Client: The target is thioredoxin from Planctomycetaceae: MSTSTQSAVLTLEDATFDVQVRQSKQPVLVDVWATWCPPCRILGPTIDALAEDFAGRAVIGKLDADQAPQTVSALGVSALPTVLIFQDGEVVKRLVGVHSKEAYTAVLDQLLD

The starting antibody Fv, numbered sequentially along each chain, is: VH: QVQLKQSDAELVKPGASVKISCKASGYVSPFSYVHWVKQKPEQGLDWIGYIQPETGETKYNEKFKDKVTLTADKSSSTASMHLNSLTSEDSAVYFCKRYERKLLYWGQGTTLTVSS VL: DILMTQSHKFMSTSVGDRVSITCKASQDVRKYLAWYQQKPGRSPKVLIYSATSRYTGVPDRFTGSGSGTDFTLTISNVQSEDLTDYFCQQDWLPPETFGVGTKLELK

The predicted pose of the binder on its target:
């Protein structure tokens, strides 16, 4: 199976984080991860699916802890993966570790009501 | 730079238990995982599992689930692999490895010999 | 489990030659593929990570290529110190799995 070309997941960086996340008018789900993090790979398909499910309604992005150290430090992230869900520029939910797609979906659905 | 130093070679009797340690020197990221690998002569390498030292999270290859227990001590920067109920099939060189950012570090290996 | 297959256990070559070692994954591992060199009694040494990226300090005669399921390590201008063991590893999904290796020998 090949899915190399069809990701709706936004790549987040230190330089663009404020605009893409804190200034977003939509809820933003941020997956804080690293390439060498084994459970982050298990979560990847879930993040991809959320991006497709919420296209146009919420922003789904990934923040590489090795590439964005300033933002990761500012967010207080100490374990990977950590999912942060933002509304109106503020973190409204922090989920440490791997959770089910349904858990993330429930939070996003609640914010979209 | 990170350097991984493993404990000395062990010669043990069948049925015994052993602990193999892996100590990191230098800075290690709190996000880093410690992986363990088994290598027997004439066979490939087998991935045993990993531990995340900050959270205690472990993942084991099903092949080793009942043989191995992984632990870590943050204060000493040491990860340990405990092998129980040793048999001759456990004789091998065991490696720890750790990812630090984009770099991959391997320990020097610990030779375990199980012999009556 | 993702099976990593190296089709040749042994390959004969001469100093100065170009040799290619192949590795096939039983399912798509994207670019989560590493190549290692291992000399007898030593720890594996990383040559290539992410399928194509040369590790720091590795001579540019070592080149990795491929993605998905088919990967190749190419050694150009083989040197006498290159006559040793090479294996691939996927770290896409646990359990991480390794090829059984290819020993490069003098012809």

Consultant: Every structure and binding effect discussed here is computed rather than measured.

Client: Summarise the binding consequence of VH Y50H.

Consultant: Reduced binding is predicted. VH Tyr50, in CDR-H2, rests against the target's helical Pro38 and Pro39, whereas the histidine mutant has no reliable placement. A smaller, more polar ring probably covers these prolines less well.

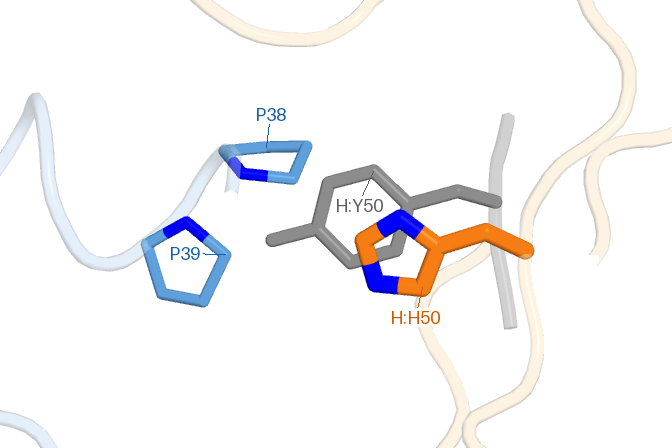
VH Y50H beside target Pro38 and Pro39, with the old side chain gray, the new one orange and target residues blue. Throughout, dashed lines are the polar contacts of just the one model drawn; the description keeps to bonds found in a majority of the models.

Client: Does VH F31M+H35W leave binding better or worse than the reference?

Consultant: Worse, by prediction. In CDR-H1, Phe31 lies along the target loop from Val77 to Leu80, while His35 only grazes target Pro38. The mutant finds no dependable pose. Flexible methionine may fit loosely, or tryptophan may crowd the interface; their effects cannot be separated.

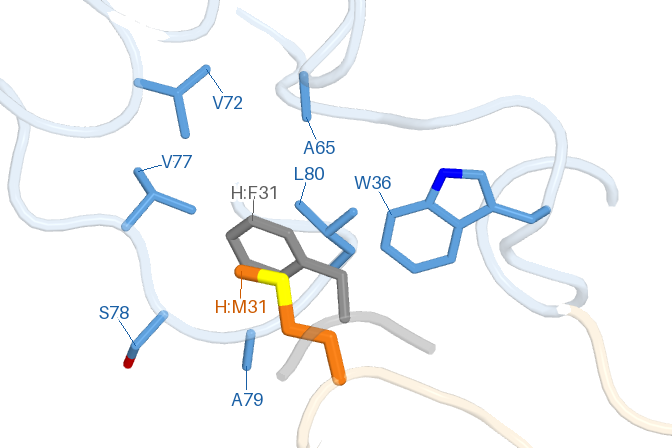
VH F31M with target Trp36 and the Val77 to Leu80 loop.

Client: How does VH Y99H+R101G look?

Consultant: Unremarkable, with predicted binding about unchanged, so the reference stays. In CDR-H3, His99 packs against target Trp36 as tyrosine does. Gly101 keeps the backbone hydrogen bond to Trp36 but loses arginine's packing and salt bridge with target Asp66. At target Arg41, VL Asp91 loses its salt bridge and VL Trp92 gains a backbone hydrogen bond. Those salt bridges seem dispensable here, though gains may offset losses.

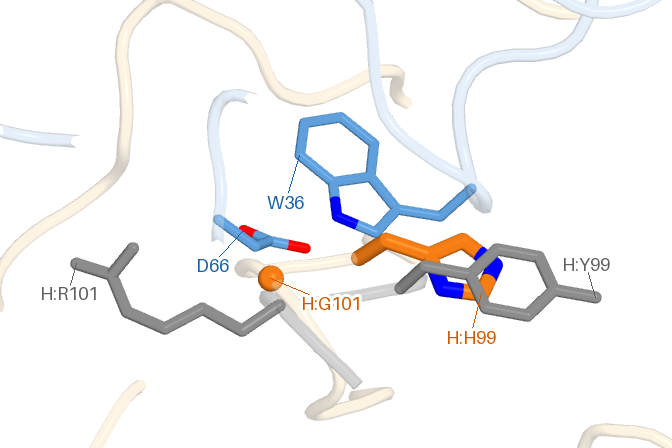
VH Y99H+R101G with target Trp36 and Asp66.

Client: True or false: VH Y99L would outperform the reference.

Consultant: False, it is expected to underperform. The packing of VH Tyr99 on target Trp36 gives way to an uncertain pose. Since histidine keeps that contact, a flat ring may suit the indole better than branched leucine does.

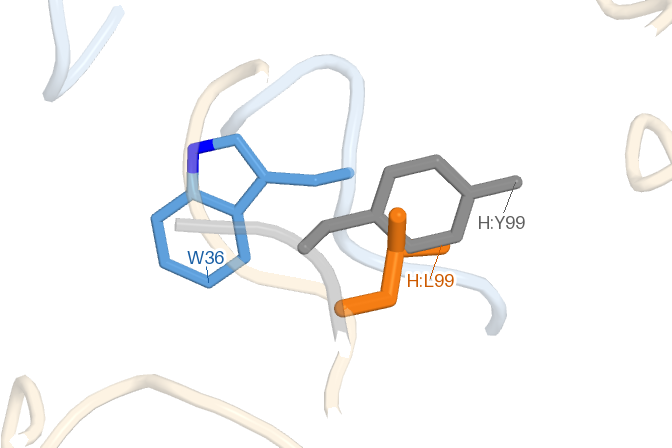
VH Y99L beside target Trp36.

Client: Sum up the effect of VH Y33T.

Consultant: Weaker modelled binding. VH Tyr33, in CDR-H1, covers target Cys37, Pro38 and Pro39 and hydrogen-bonds to the backbone of target Leu80. With threonine the complex is poorly defined, plausibly because so short a side chain cannot span that surface.

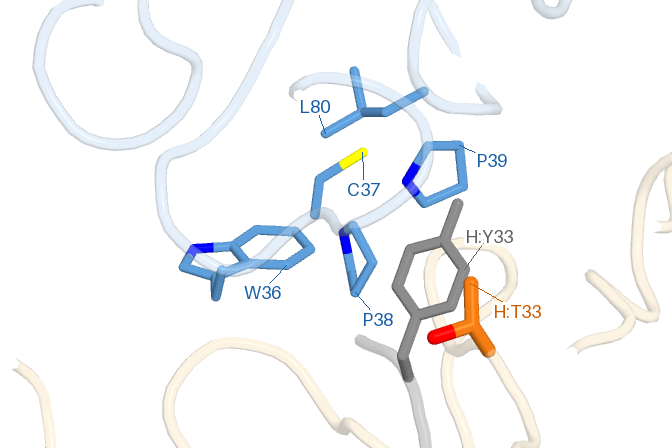
VH Y33T with target Trp36 to Pro39 and Leu80.

Client: Is VH Y33R better or worse than the reference?

Consultant: Worse in the predictions, with no trustworthy pose to replace tyrosine's contacts. Arginine has the reach, but its flexible, charged side chain probably suits the largely nonpolar cysteine and proline patch poorly.

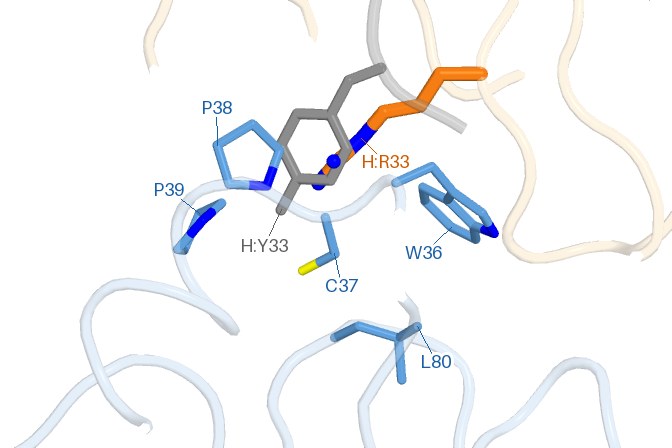
VH Y33R with target Trp36 to Pro39 and Leu80.

Client: How does VH Y33L+R101W look for binding?

Consultant: Poor; computed binding deteriorates. The mutant gives up the ring on the target's prolines and the salt bridge to target Asp66, and its placement is unresolved. Leucine may lack the necessary shape, or tryptophan may be too bulky, so neither takes the blame alone.

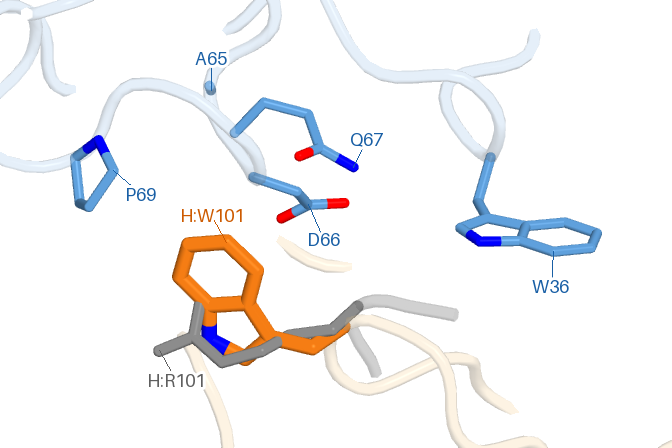
VH R101W, laid onto the reference pose, near target Trp36, Asp66 and Pro69.

Client: True or false: VH Y33F would beat the reference.

Consultant: True, and by a large predicted margin, making it the new reference. VH Phe33 keeps the packing on target Cys37, Pro38 and Pro39 and adds Trp36. Tyrosine's hydrogen bond to the target Leu80 backbone disappears, but VH Gln52 now bonds to that backbone. The ring appears to be what matters, and removing its hydroxyl may let glutamine in.

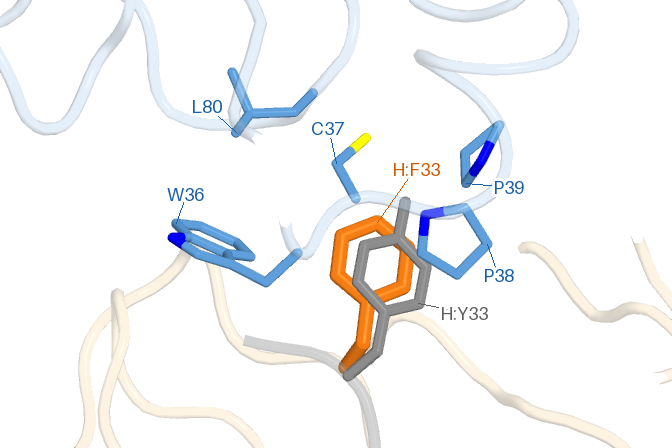
VH Y33F with target Trp36 to Pro39 and Leu80.

Client: Summarise the consequence of VH R101I+VL Y32F.

Consultant: Greatly reduced predicted binding. In the reference, VH Arg101 engages target Trp36 and forms a salt bridge with Asp66, while VL Tyr32, in CDR-L1, leans on target Arg41. The mutant has no convincing pose. Given the earlier tie with glycine, charge loss alone is a doubtful explanation; isoleucine's branching or the missing tyrosine hydroxyl could be responsible.

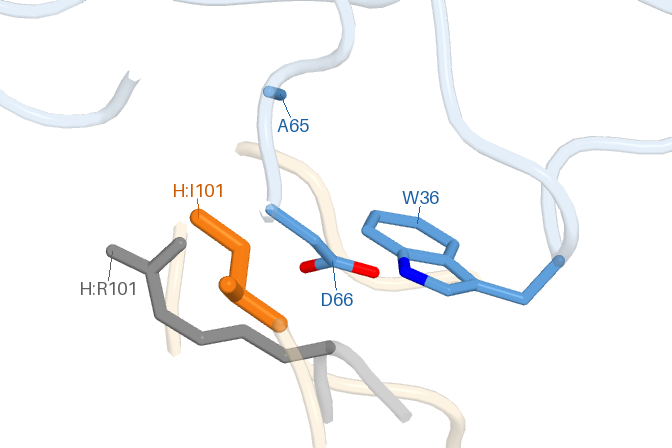
VH R101I near target Trp36, Ala65 and Asp66.

Client: Tell me whether VH P30T binds better or worse.

Consultant: Better, as modelled, and it becomes the reference. VH Pro30, in CDR-H1, simply packs against target Ser78. Threonine retains that contact and adds a hydrogen bond to the serine's backbone. Unlike proline it can donate such bonds, which likely suits this loop.

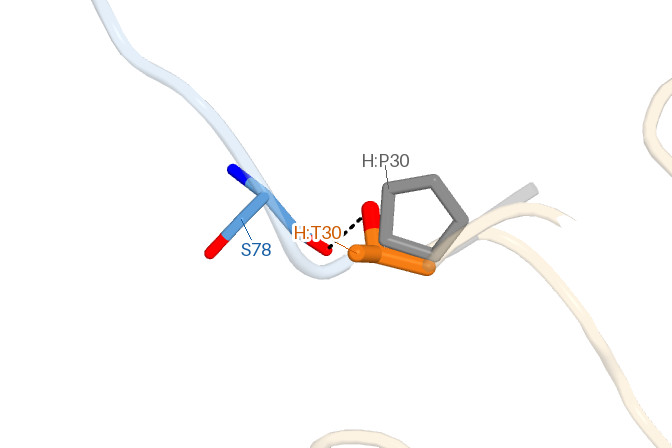
VH P30T beside target Ser78.

Client: What is the outlook for VH Q52D?

Consultant: Very poor; predicted binding falls sharply. VH Gln52, in CDR-H2, hydrogen-bonds to the target Leu80 backbone, whereas aspartate only brushes Ala79 and Leu80. It is probably too short, and its charge may be costly beside these nonpolar residues.

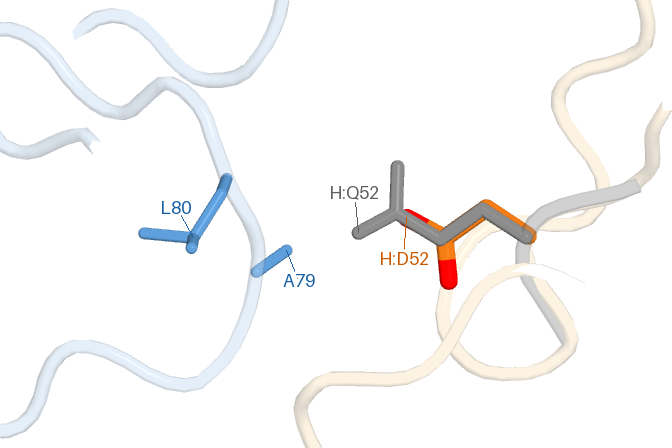
VH Q52D with target Ala79 and Leu80.

Client: True or false: VH Q52F would improve on the reference.

Consultant: False, it is predicted to fall far short, and no clear pose emerges. Phenylalanine adds bulk and cannot make glutamine's hydrogen bond to target Leu80. Together with aspartate, this suggests the position needs both reach and a neutral polar tip.

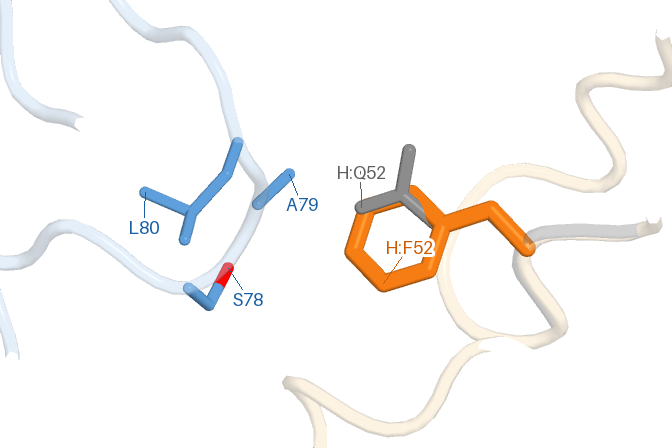
VH Q52F with target Ser78, Ala79 and Leu80.

Client: Summarise what VH F31P+VL E96S does to binding.

Consultant: Enhanced binding is predicted, and both substitutions join the reference. VH Pro31 keeps phenylalanine's contacts with target Ser78, Ala79 and Leu80 but releases Trp36 and Val77. In CDR-L3, Glu96 only skims target Arg41, and serine has no lasting target contact.

Elsewhere, VH Gln52 gains packing on target Ala79 and VH Lys102 on target Asp66, while VH Thr30 loses its hydrogen bond and VH Arg101 its packing on target Trp36. Proline may stiffen CDR-H1, or dropping a little-used charge may help, but the contacts do not settle which.

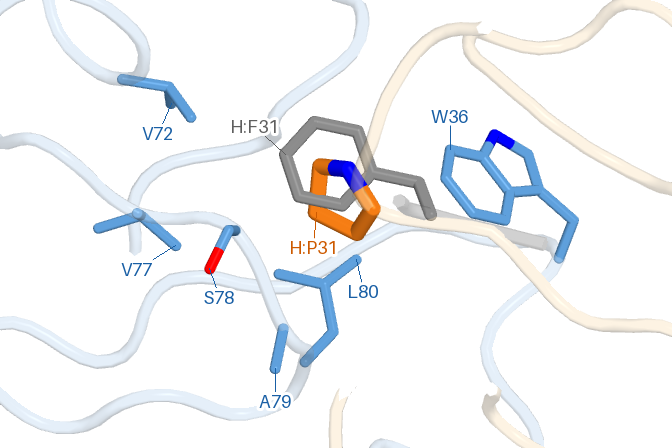
VH F31P with target Trp36 and the Val77 to Leu80 loop.

Client: Does VH Y50T come out better or worse?

Consultant: Much worse, by computation. The contact of VH Tyr50 with target Pro38 and Pro39 gives way to an unsettled pose. As with histidine, a smaller side chain seems unable to replace tyrosine's broad face.

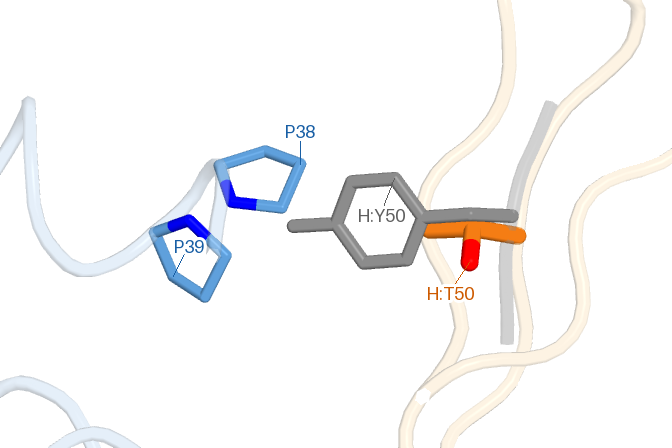
VH Y50T, laid onto the reference pose, beside target Pro38 and Pro39.

Client: How does VH E54N look?

Consultant: Unremarkable; expected binding is about level, so it is not kept. VH Glu54, in CDR-H2, hardly reaches target Ser78 and Ala79. Asparagine packs on Ser78 and hydrogen-bonds to its backbone, yet brings no clear gain, which the contacts leave unexplained.

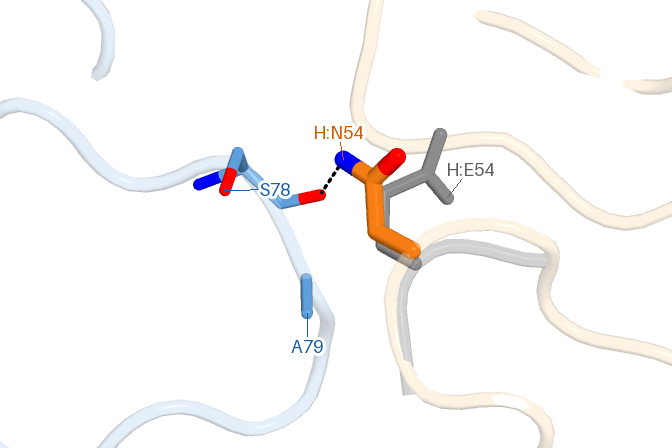
VH E54N with target Ser78 and Ala79.

Client: Which design is best overall?

Consultant: The one carrying VH P30T+F31P+Y33F and VL E96S, predicted to bind far better than the start, with a well-defined interface: VH: QVQLKQSDAELVKPGASVKISCKASGYVSTPSFVHWVKQKPEQGLDWIGYIQPETGETKYNEKFKDKVTLTADKSSSTASMHLNSLTSEDSAVYFCKRYERKLLYWGQGTTLTVSS VL: DILMTQSHKFMSTSVGDRVSITCKASQDVRKYLAWYQQKPGRSPKVLIYSATSRYTGVPDRFTGSGSGTDFTLTISNVQSEDLTDYFCQQDWLPPSTFGVGTKLELK

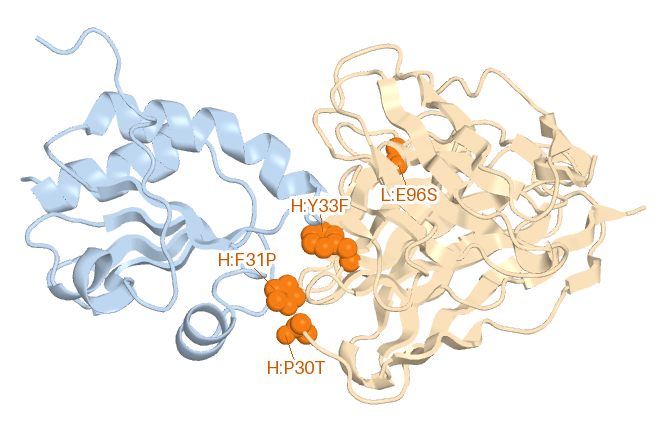
The final complex, target pale blue and binder pale orange, with side chains that differ from the start as orange spheres.

Client: What does this target want from a binder?

Consultant: The predictions favor aromatic rings over the target's Trp36 to Pro39 stretch: phenylalanine at VH 33, tyrosine at VH 50, and a ring at VH 99 against Trp36. Along the target's Ser78 to Leu80 loop, they favor glutamine at VH 52 for the backbone hydrogen bond and threonine at VH 30, with proline at VH 31 supported only alongside VL E96S.

Around this core, VH Lys102 meets target Asp66 and VH Glu57 touches Pro39, while VL Tyr32, Asp91 and Trp92 hold target Arg41 through packing and backbone hydrogen bonds. The predictions argue against smaller or nonaromatic replacements at VH 33 and 50, leucine at VH 99, and short acidic or bulky nonpolar side chains at VH 52. Close-fitting rings appear to matter more than salt bridges, and an extra hydrogen bond does not guarantee a predicted gain.